Substitutions in a minibinder against 5-formyltetrahydrofolate cyclo-ligase

A proline set within a helix, amid methionines, leucines and glutamates, marks the site studied here on 5-formyltetrahydrofolate cyclo-ligase from Clostridia. The binder has 63 residues and meets this surface with two helices. Every structure and binding effect described here is predicted by computation, and none is measured.

Target sequence: MKTNLRNHYKNIRNQLTTKEVEQKSLEILKILTNHYSWKNAKRLMIYMSFQKEVMTMPIIETALLEQKEVIIPISNLTNCTITPSLLTSVDELRPNRLGILELPPNKQISINPALIDLCLIPGIAFDLQGHRLGFGKGYYDRFLPLLKSSTPKIGLAFDCQISNNALPFDKHDFRMNKLCTEKMLYTIK

Starting binder: MKKKEKKKRRKKRKLKKAKRFWKRVYGSPNDDDDDDDDGGDPVLSATMLEMFDYIEELALKML

In silico complex, binder last:
């Protein structure tokens, strides 16, 4: 069931043109940077976007120019975990074989997850109860428990990735506190 | 006074570096004209330039 839903929402997102991704990502940038969760954050975690995801490099550049600390995930493909690493400059990033920007091992600086005061989270789909359909490997499900409960967990997605129907959700999965789309920022109750 | 101007110049230099980086990541070939374009510097879309302008405005407001 989750695999069919993942394929469904991937297909919807993949129908977006490059121009649409850029335009929607600009609106997300504006909405996010004007929100108090962004304004109050001194140390935020954000992923490196790929393909038709919400473009995160503009968000990263904004954070760095506002002198916020930017934390990015370092993936361990063997055990499907992520660890947070400080990013001091985008100049440190190098593309991997898939074209995804990553930090080389000698540039990685570990950060205690409890110090993160805003976490921006990817997903294939979200619902309005804060459930997230991820990529199926459990990376964020293993990571999110390490954050303080008070740390805002904001899913970044395009509006077309928001399901009106409840998504499958295990009792151990973590819910988003908020969702940010090009239409608005939702607060999940 | 001179500290504030130095910070502004440093931020503008950082913004120029960021723009070059974005051209590498998001840019497209600059070959709209004719058949001699082997590639020039990659070109950002109008929306990407607007995004950069927004980021620049935010960064300069923080001074």
């Amino acid at each position: 069931m989750k695999t069919n839903l993942r394929n469904h929402y991937k297909n919807i997102r993949n129908q977006l043109t490059t121009k649409e991704v850029e335009q929607k990502s600009l609106e997300i940038l504006k909405i996010l940077t004007n929100h108090y969760s962004w304004k109050n954050a001194k140390r935020l975690m954000i992923y490196m976007s790929f393909q038709k995801e919400v473009m995160t490099m503009p968000i990263i550049e904004t954070a760095l120019l506002e002198q916020k600390e930017v934390i990015i995930p370092i993936s361990n493909l063997t055990n499907c975990t992520i660890t947070p690493s400080l990013l001091t400059s985008v100049d440190e990033l190098r593309p991997n074989r898939l074209g995804i920007l990553e930090l080389p091992p000698n540039k990685q600086i570990s950060i205690n997850p409890a110090l993160i005061d805003l976490c921006l989270i990817p997903g294939i789909a979200f619902d309005l109860q804060g459930h997230r359909l991820g990529f199926g490997k459990g990376y964020y499900d293993r990571f999110l428990p390490l954050l303080k409960s008070s740390t805002p967990k904001i899913g970044l997605a395009f509006d077309c990735q928001i399901s009106n129907n409840a998504l499958p959700f295990d009792k151990h999965d973590f819910r988003m506190n908020k969702l940010c789309t090009e239409k608005m920022l939702y607060t999940i109750k | 006074m001179k500290k504030k101007e130095k910070k502004k110049r440093r931020k503008k230099r950082k913004l120029k570096k960021a723009k070059r980086f974005w051209k590498r990541v998001y840019g497209s070939p600059n070959d709209d004209d004719d058949d001699d374009d082997d590639g020039g510097d990659p070109v950002l879309s109008a929306t990407m330039l607007e995004m950069f302008d927004y980021i620049e405005e935010l960064a300069l407001k923080m001074l």

The proline is target P58, contacted at the outset by binder W22 in the first helix and by M51 and I55 in the second. Each step is compared with the parent sequence, meaning the best design up to that point.

1. K2S and W22F together have a positive predicted effect. Binder position 2, in a loop, makes no lasting contact in either form. Binder F22 stays against target P58 and E61 but gives up tryptophan's contact with M57, while binder Y26 now reaches P58. The smaller ring may fit better around the proline, though this step cannot separate the substitutions. Both enter the parent sequence.

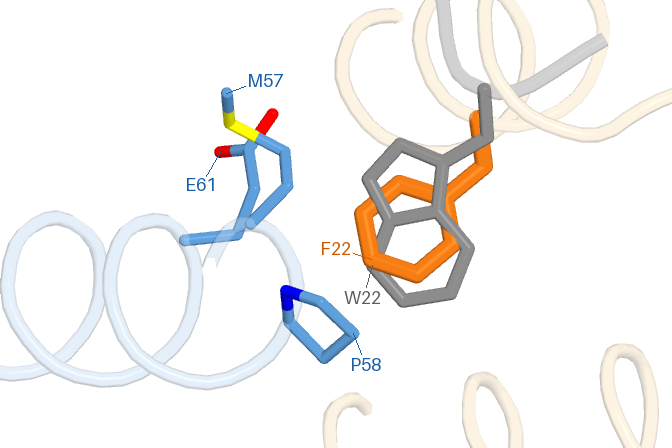
W22F beside target M57, P58 and E61, with the old side chain gray, the new one orange and target residues blue. The close-ups each come from a single predicted structure, whose polar contacts are dashed; the discussion ignores those that don't recur across predictions.

2. F21M with M51A gives a poorer predicted binder. Binder position 21 keeps target V90 but loses M57. Binder M51 lies against target S25, L26 and P58, whereas alanine only grazes L26. A new salt bridge between binder E50 and target K30 evidently does not compensate. Lost nonpolar contact is a plausible cause, and the pair is dropped.

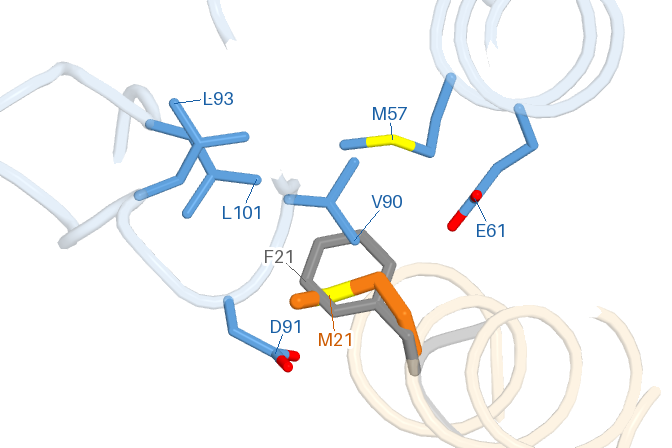
F21M near target M57, V90 and L101.

3. L15M is expected to hurt. Leucine and methionine at this position in the binder's first helix both rest on target L65, so the contacts do not explain the difference. L15 stays.

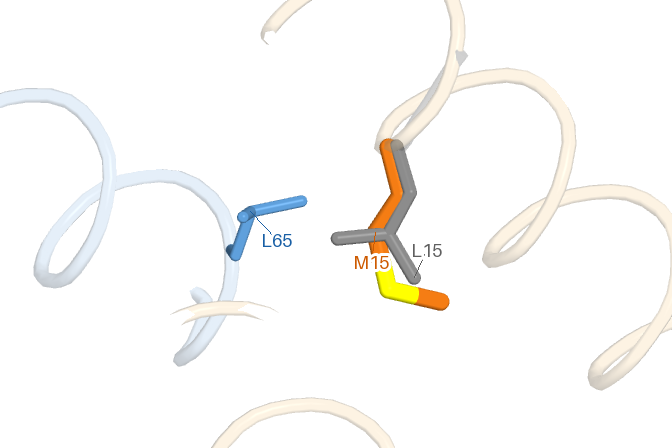
L15M next to target L65.

4. For A59M, the predicted effect is negative. This residue in the binder's second helix touches target L65 before and after, but binder L15 loses its contact with L65 as K14 gains one. The longer side chain may crowd a spot that alanine already fills adequately, and A59 is kept.

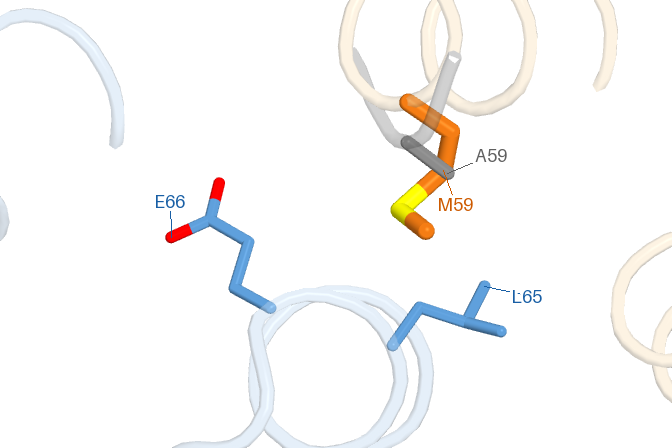
A59M with target L65 and E66.

5. F21M alone leaves predicted binding about the same. The binder's methionine again holds target V90 without M57, and binder A18 settles against target E61. A flexible nonpolar side chain therefore seems acceptable here, which points to M51A as the main liability in step 2. The parent sequence retains F21.

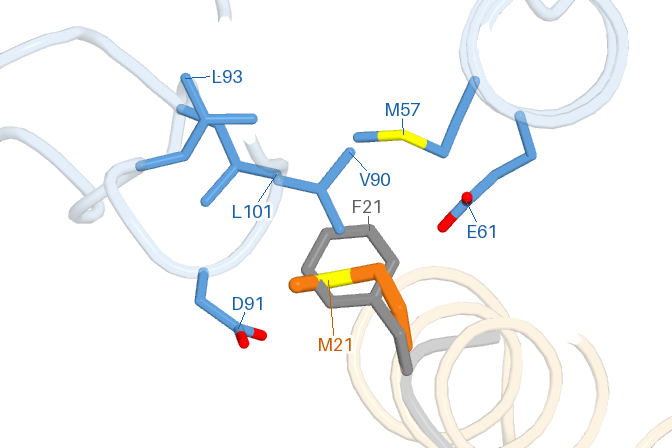
F21M in the vicinity of target M57, E61 and V90.

6. S45E has an essentially neutral predicted effect. Serine in this binder loop hydrogen-bonds to target E22, whereas glutamate finds no stable partner, and binder F22 also loses touch with target E61. The hydrogen bond appears dispensable in this variant, but nothing is gained and S45 remains.

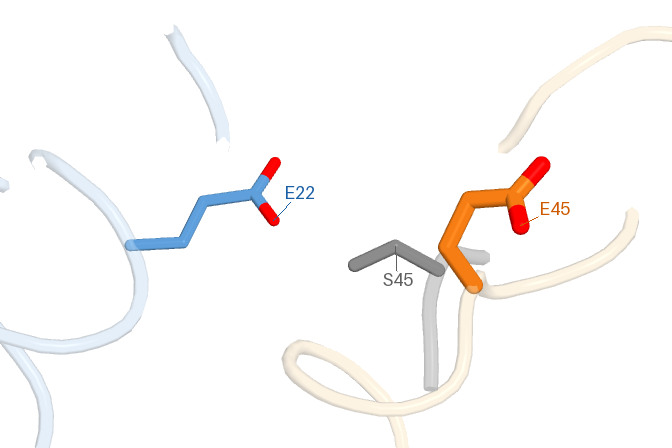
S45E alongside target E22.

7. Y54N combined with L58M is expected to hurt greatly. In the parent sequence, binder Y54 lies across target L29 and K30 and hydrogen-bonds to T33, which binder L58 also touches. The variant cannot be placed reliably on the target, so its contacts are unknown. Asparagine would offer far less surface than the tyrosine ring, but neither substitution is isolated. Both are discarded.

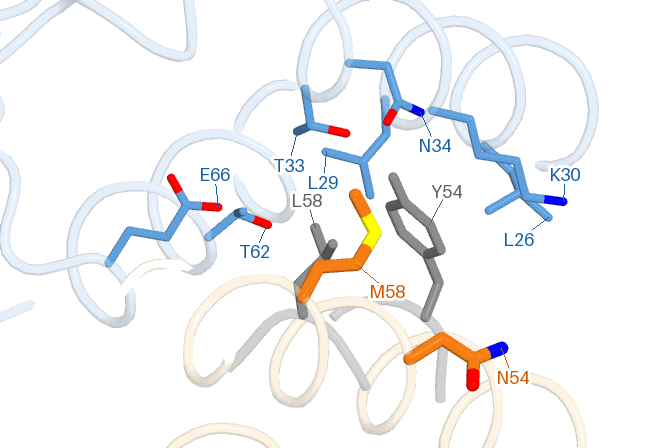
Y54N and L58M, laid onto the parent sequence's pose, near target L29, K30 and T33.

8. S45A makes a poorer predicted binder. The binder's hydrogen bond to target E22 gives way to a faint contact. Since glutamate also loses that bond without a clear penalty, the bond cannot be the whole explanation. This loop position may simply prefer a polar side chain, and serine is kept.

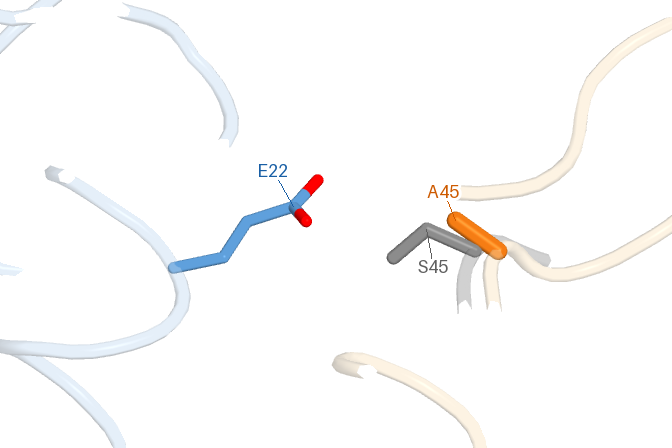
S45A beside target E22.

9. The predicted effect of F21Y is negative. Tyrosine preserves the binder's contacts with target M57 and V90, while farther away binder M62 loses target E66. The added hydroxyl gains no hydrogen bond to the target and may be ill suited to a greasy patch that accepts phenylalanine or methionine. F21 stays.

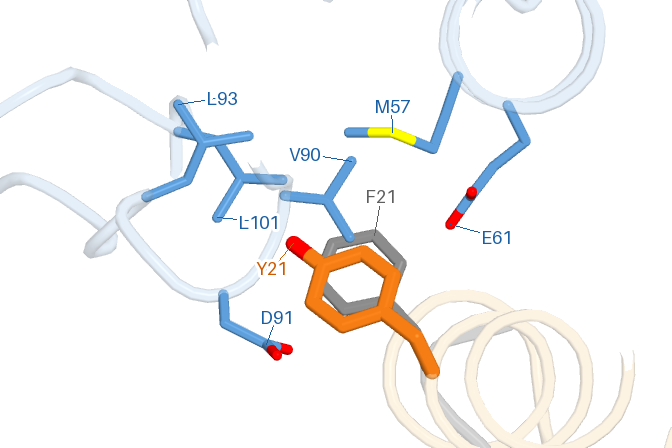
F21Y among target M57, V90 and L101.

10. A18R has a strongly negative predicted effect. Alanine in the binder's first helix only brushes target E61, whereas arginine presses against it and forms salt bridges with E61 and D91. These favorable-looking contacts do not account for the outcome. Perhaps fitting a long, charged side chain here, and stripping away its water, costs more than the salt bridges return. The substitution is rejected.

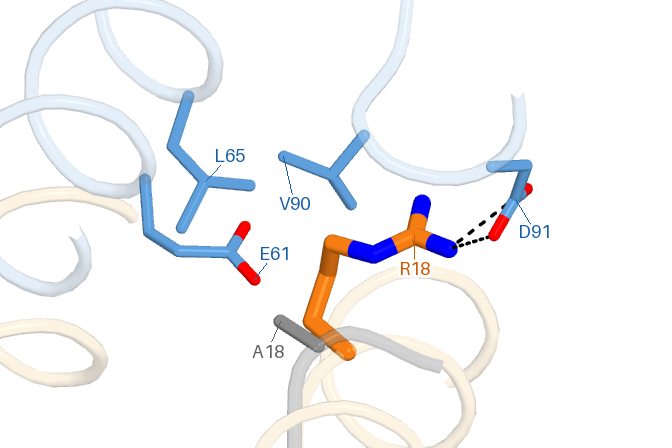
A18R with target E61 and D91.

11. E50K is expected to help. Glutamate in the binder's second helix leans on target L26, while lysine hardly reaches it and gains no new partner, even though it puts a positive charge near target K30. The contacts leave the improvement unexplained. K50 joins the parent sequence.

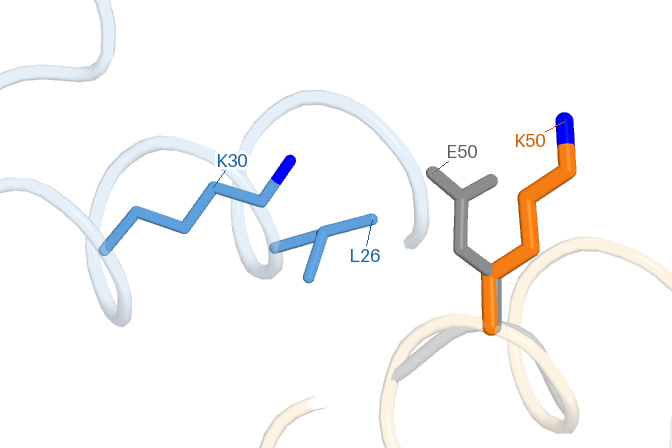
E50K near target L26 and K30.

12. With R10E, predicted binding is little changed. Neither side chain at this position in the binder's first helix keeps up any contact with the target, which probably explains why a charge reversal is tolerated. R10 is retained.

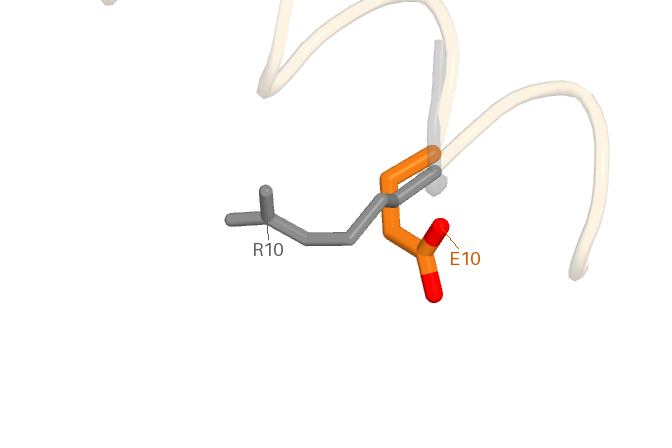
R10E, with no target residue close enough to be drawn.

13. L58Y is expected neither to help nor to hurt appreciably. Binder L58 contacts only target T33. Tyrosine extends to target T62 and E66 as well, and hydrogen-bonds to W38, E66 and the backbone of T33. The new bonds may only offset the cost of covering polar groups with a large ring. The parent sequence keeps leucine.

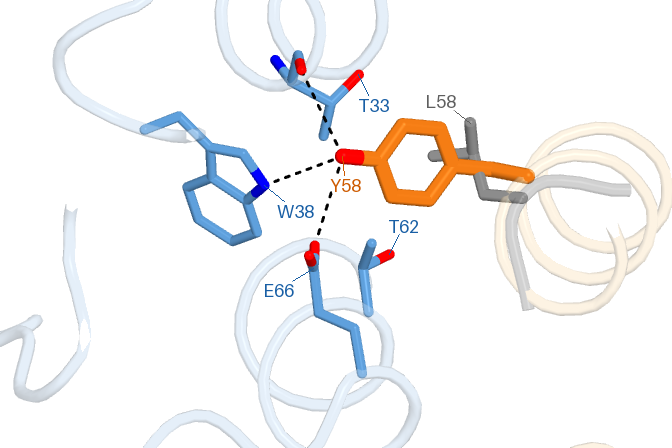
L58Y surrounded by target T33, W38, T62 and E66.

14. F22W, which restores the original residue, yields a poorer predicted binder. Both rings contact target P58 and E61, but with tryptophan present, binder Y26 loses P58. This mirrors step 1 and supports crediting that gain to W22F, possibly because the smaller ring leaves Y26 room to reach the proline. F22 stays.

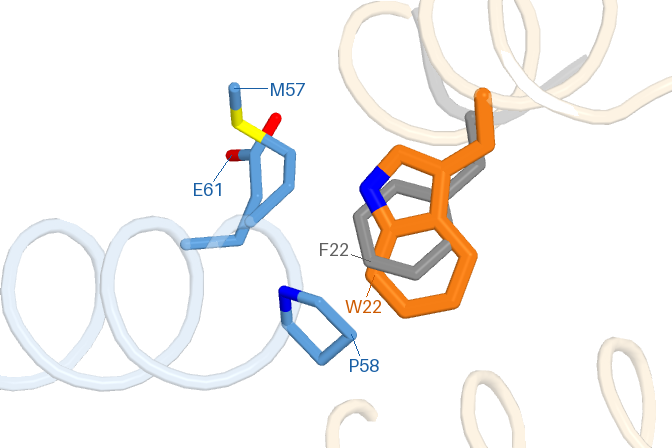
F22W against target M57, P58 and E61.

15. A18I produces a better predicted binder. Isoleucine turns alanine's marginal contact with target E61 into a firm one. Binder M51 also gains target L29, and binder K14 replaces L15 against target L65. Considered with A18R, this suggests that the position suits a moderately sized nonpolar side chain, which can lie along the glutamate's carbon atoms without bringing in another charge. I18 is carried forward.

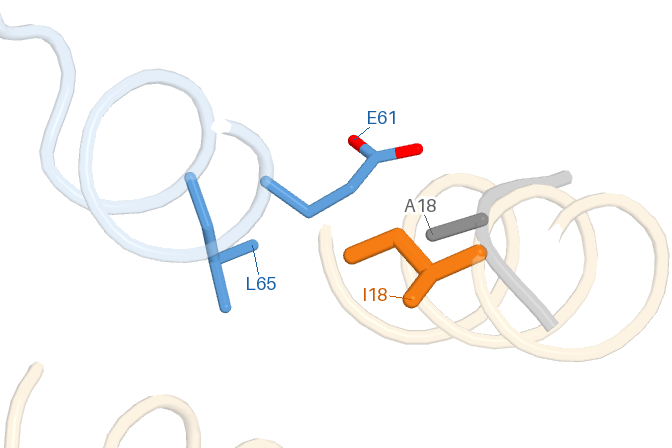
A18I next to target E61 and L65.

16. L58F has a negative predicted effect. Like tyrosine, the binder's phenylalanine reaches beyond target T33 to T62 and E66, but it makes none of tyrosine's hydrogen bonds. This fits the inference that a ring among these polar groups carries a cost unless a hydroxyl repays it. L58 is kept.

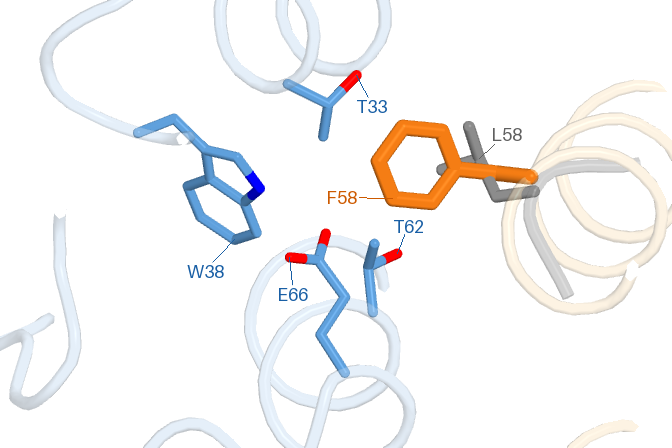
L58F amid target T33, W38, T62 and E66.

The best design overall comes from step 15 and carries K2S, A18I, W22F and E50K. It is a far better predicted binder than the starting sequence, and its interface is modelled with confidence.

Final binder: MSKKEKKKRRKKRKLKKIKRFFKRVYGSPNDDDDDDDDGGDPVLSATMLKMFDYIEELALKML

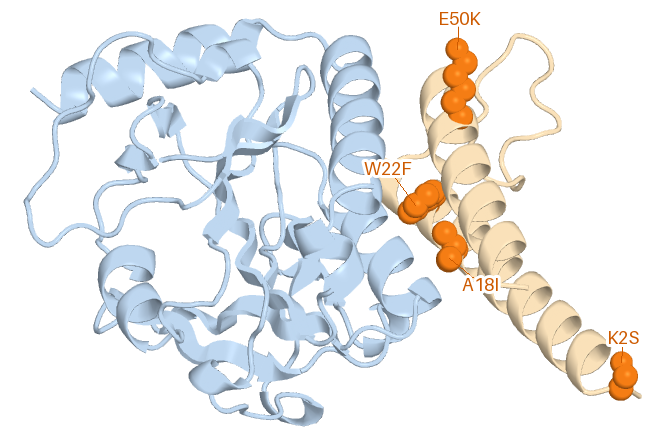
The final complex, with the target pale blue, the binder pale orange and side chains that differ from the start as orange spheres.

Against this target, the predictions favor close nonpolar contact around P58, supplied by binder F22, Y26, M51 and I55. Phenylalanine is preferred to tryptophan at binder position 22, and M51 appears to need its length to span target S25, L26, L29 and P58. Binder position 21 favors phenylalanine or methionine by target V90, and position 18 favors isoleucine against target E61.

Toward target T33, the predictions support keeping binder Y54 with either leucine or tyrosine at position 58. They also favor a polar residue at binder position 45, near target E22, and, for unclear reasons, lysine over glutamate at 50. Binder T47, M48 and M62 contribute contacts but, like Y26 and I55, are untested.

The computed results argue against arginine at binder position 18, tyrosine at 21, phenylalanine at 58, methionine at 15 or 59 beside target L65, and above all against making Y54N and L58M together. Additional salt bridges or hydrogen bonds do not by themselves improve predicted binding here, and side chains whose size and polarity match their surroundings appear to matter more.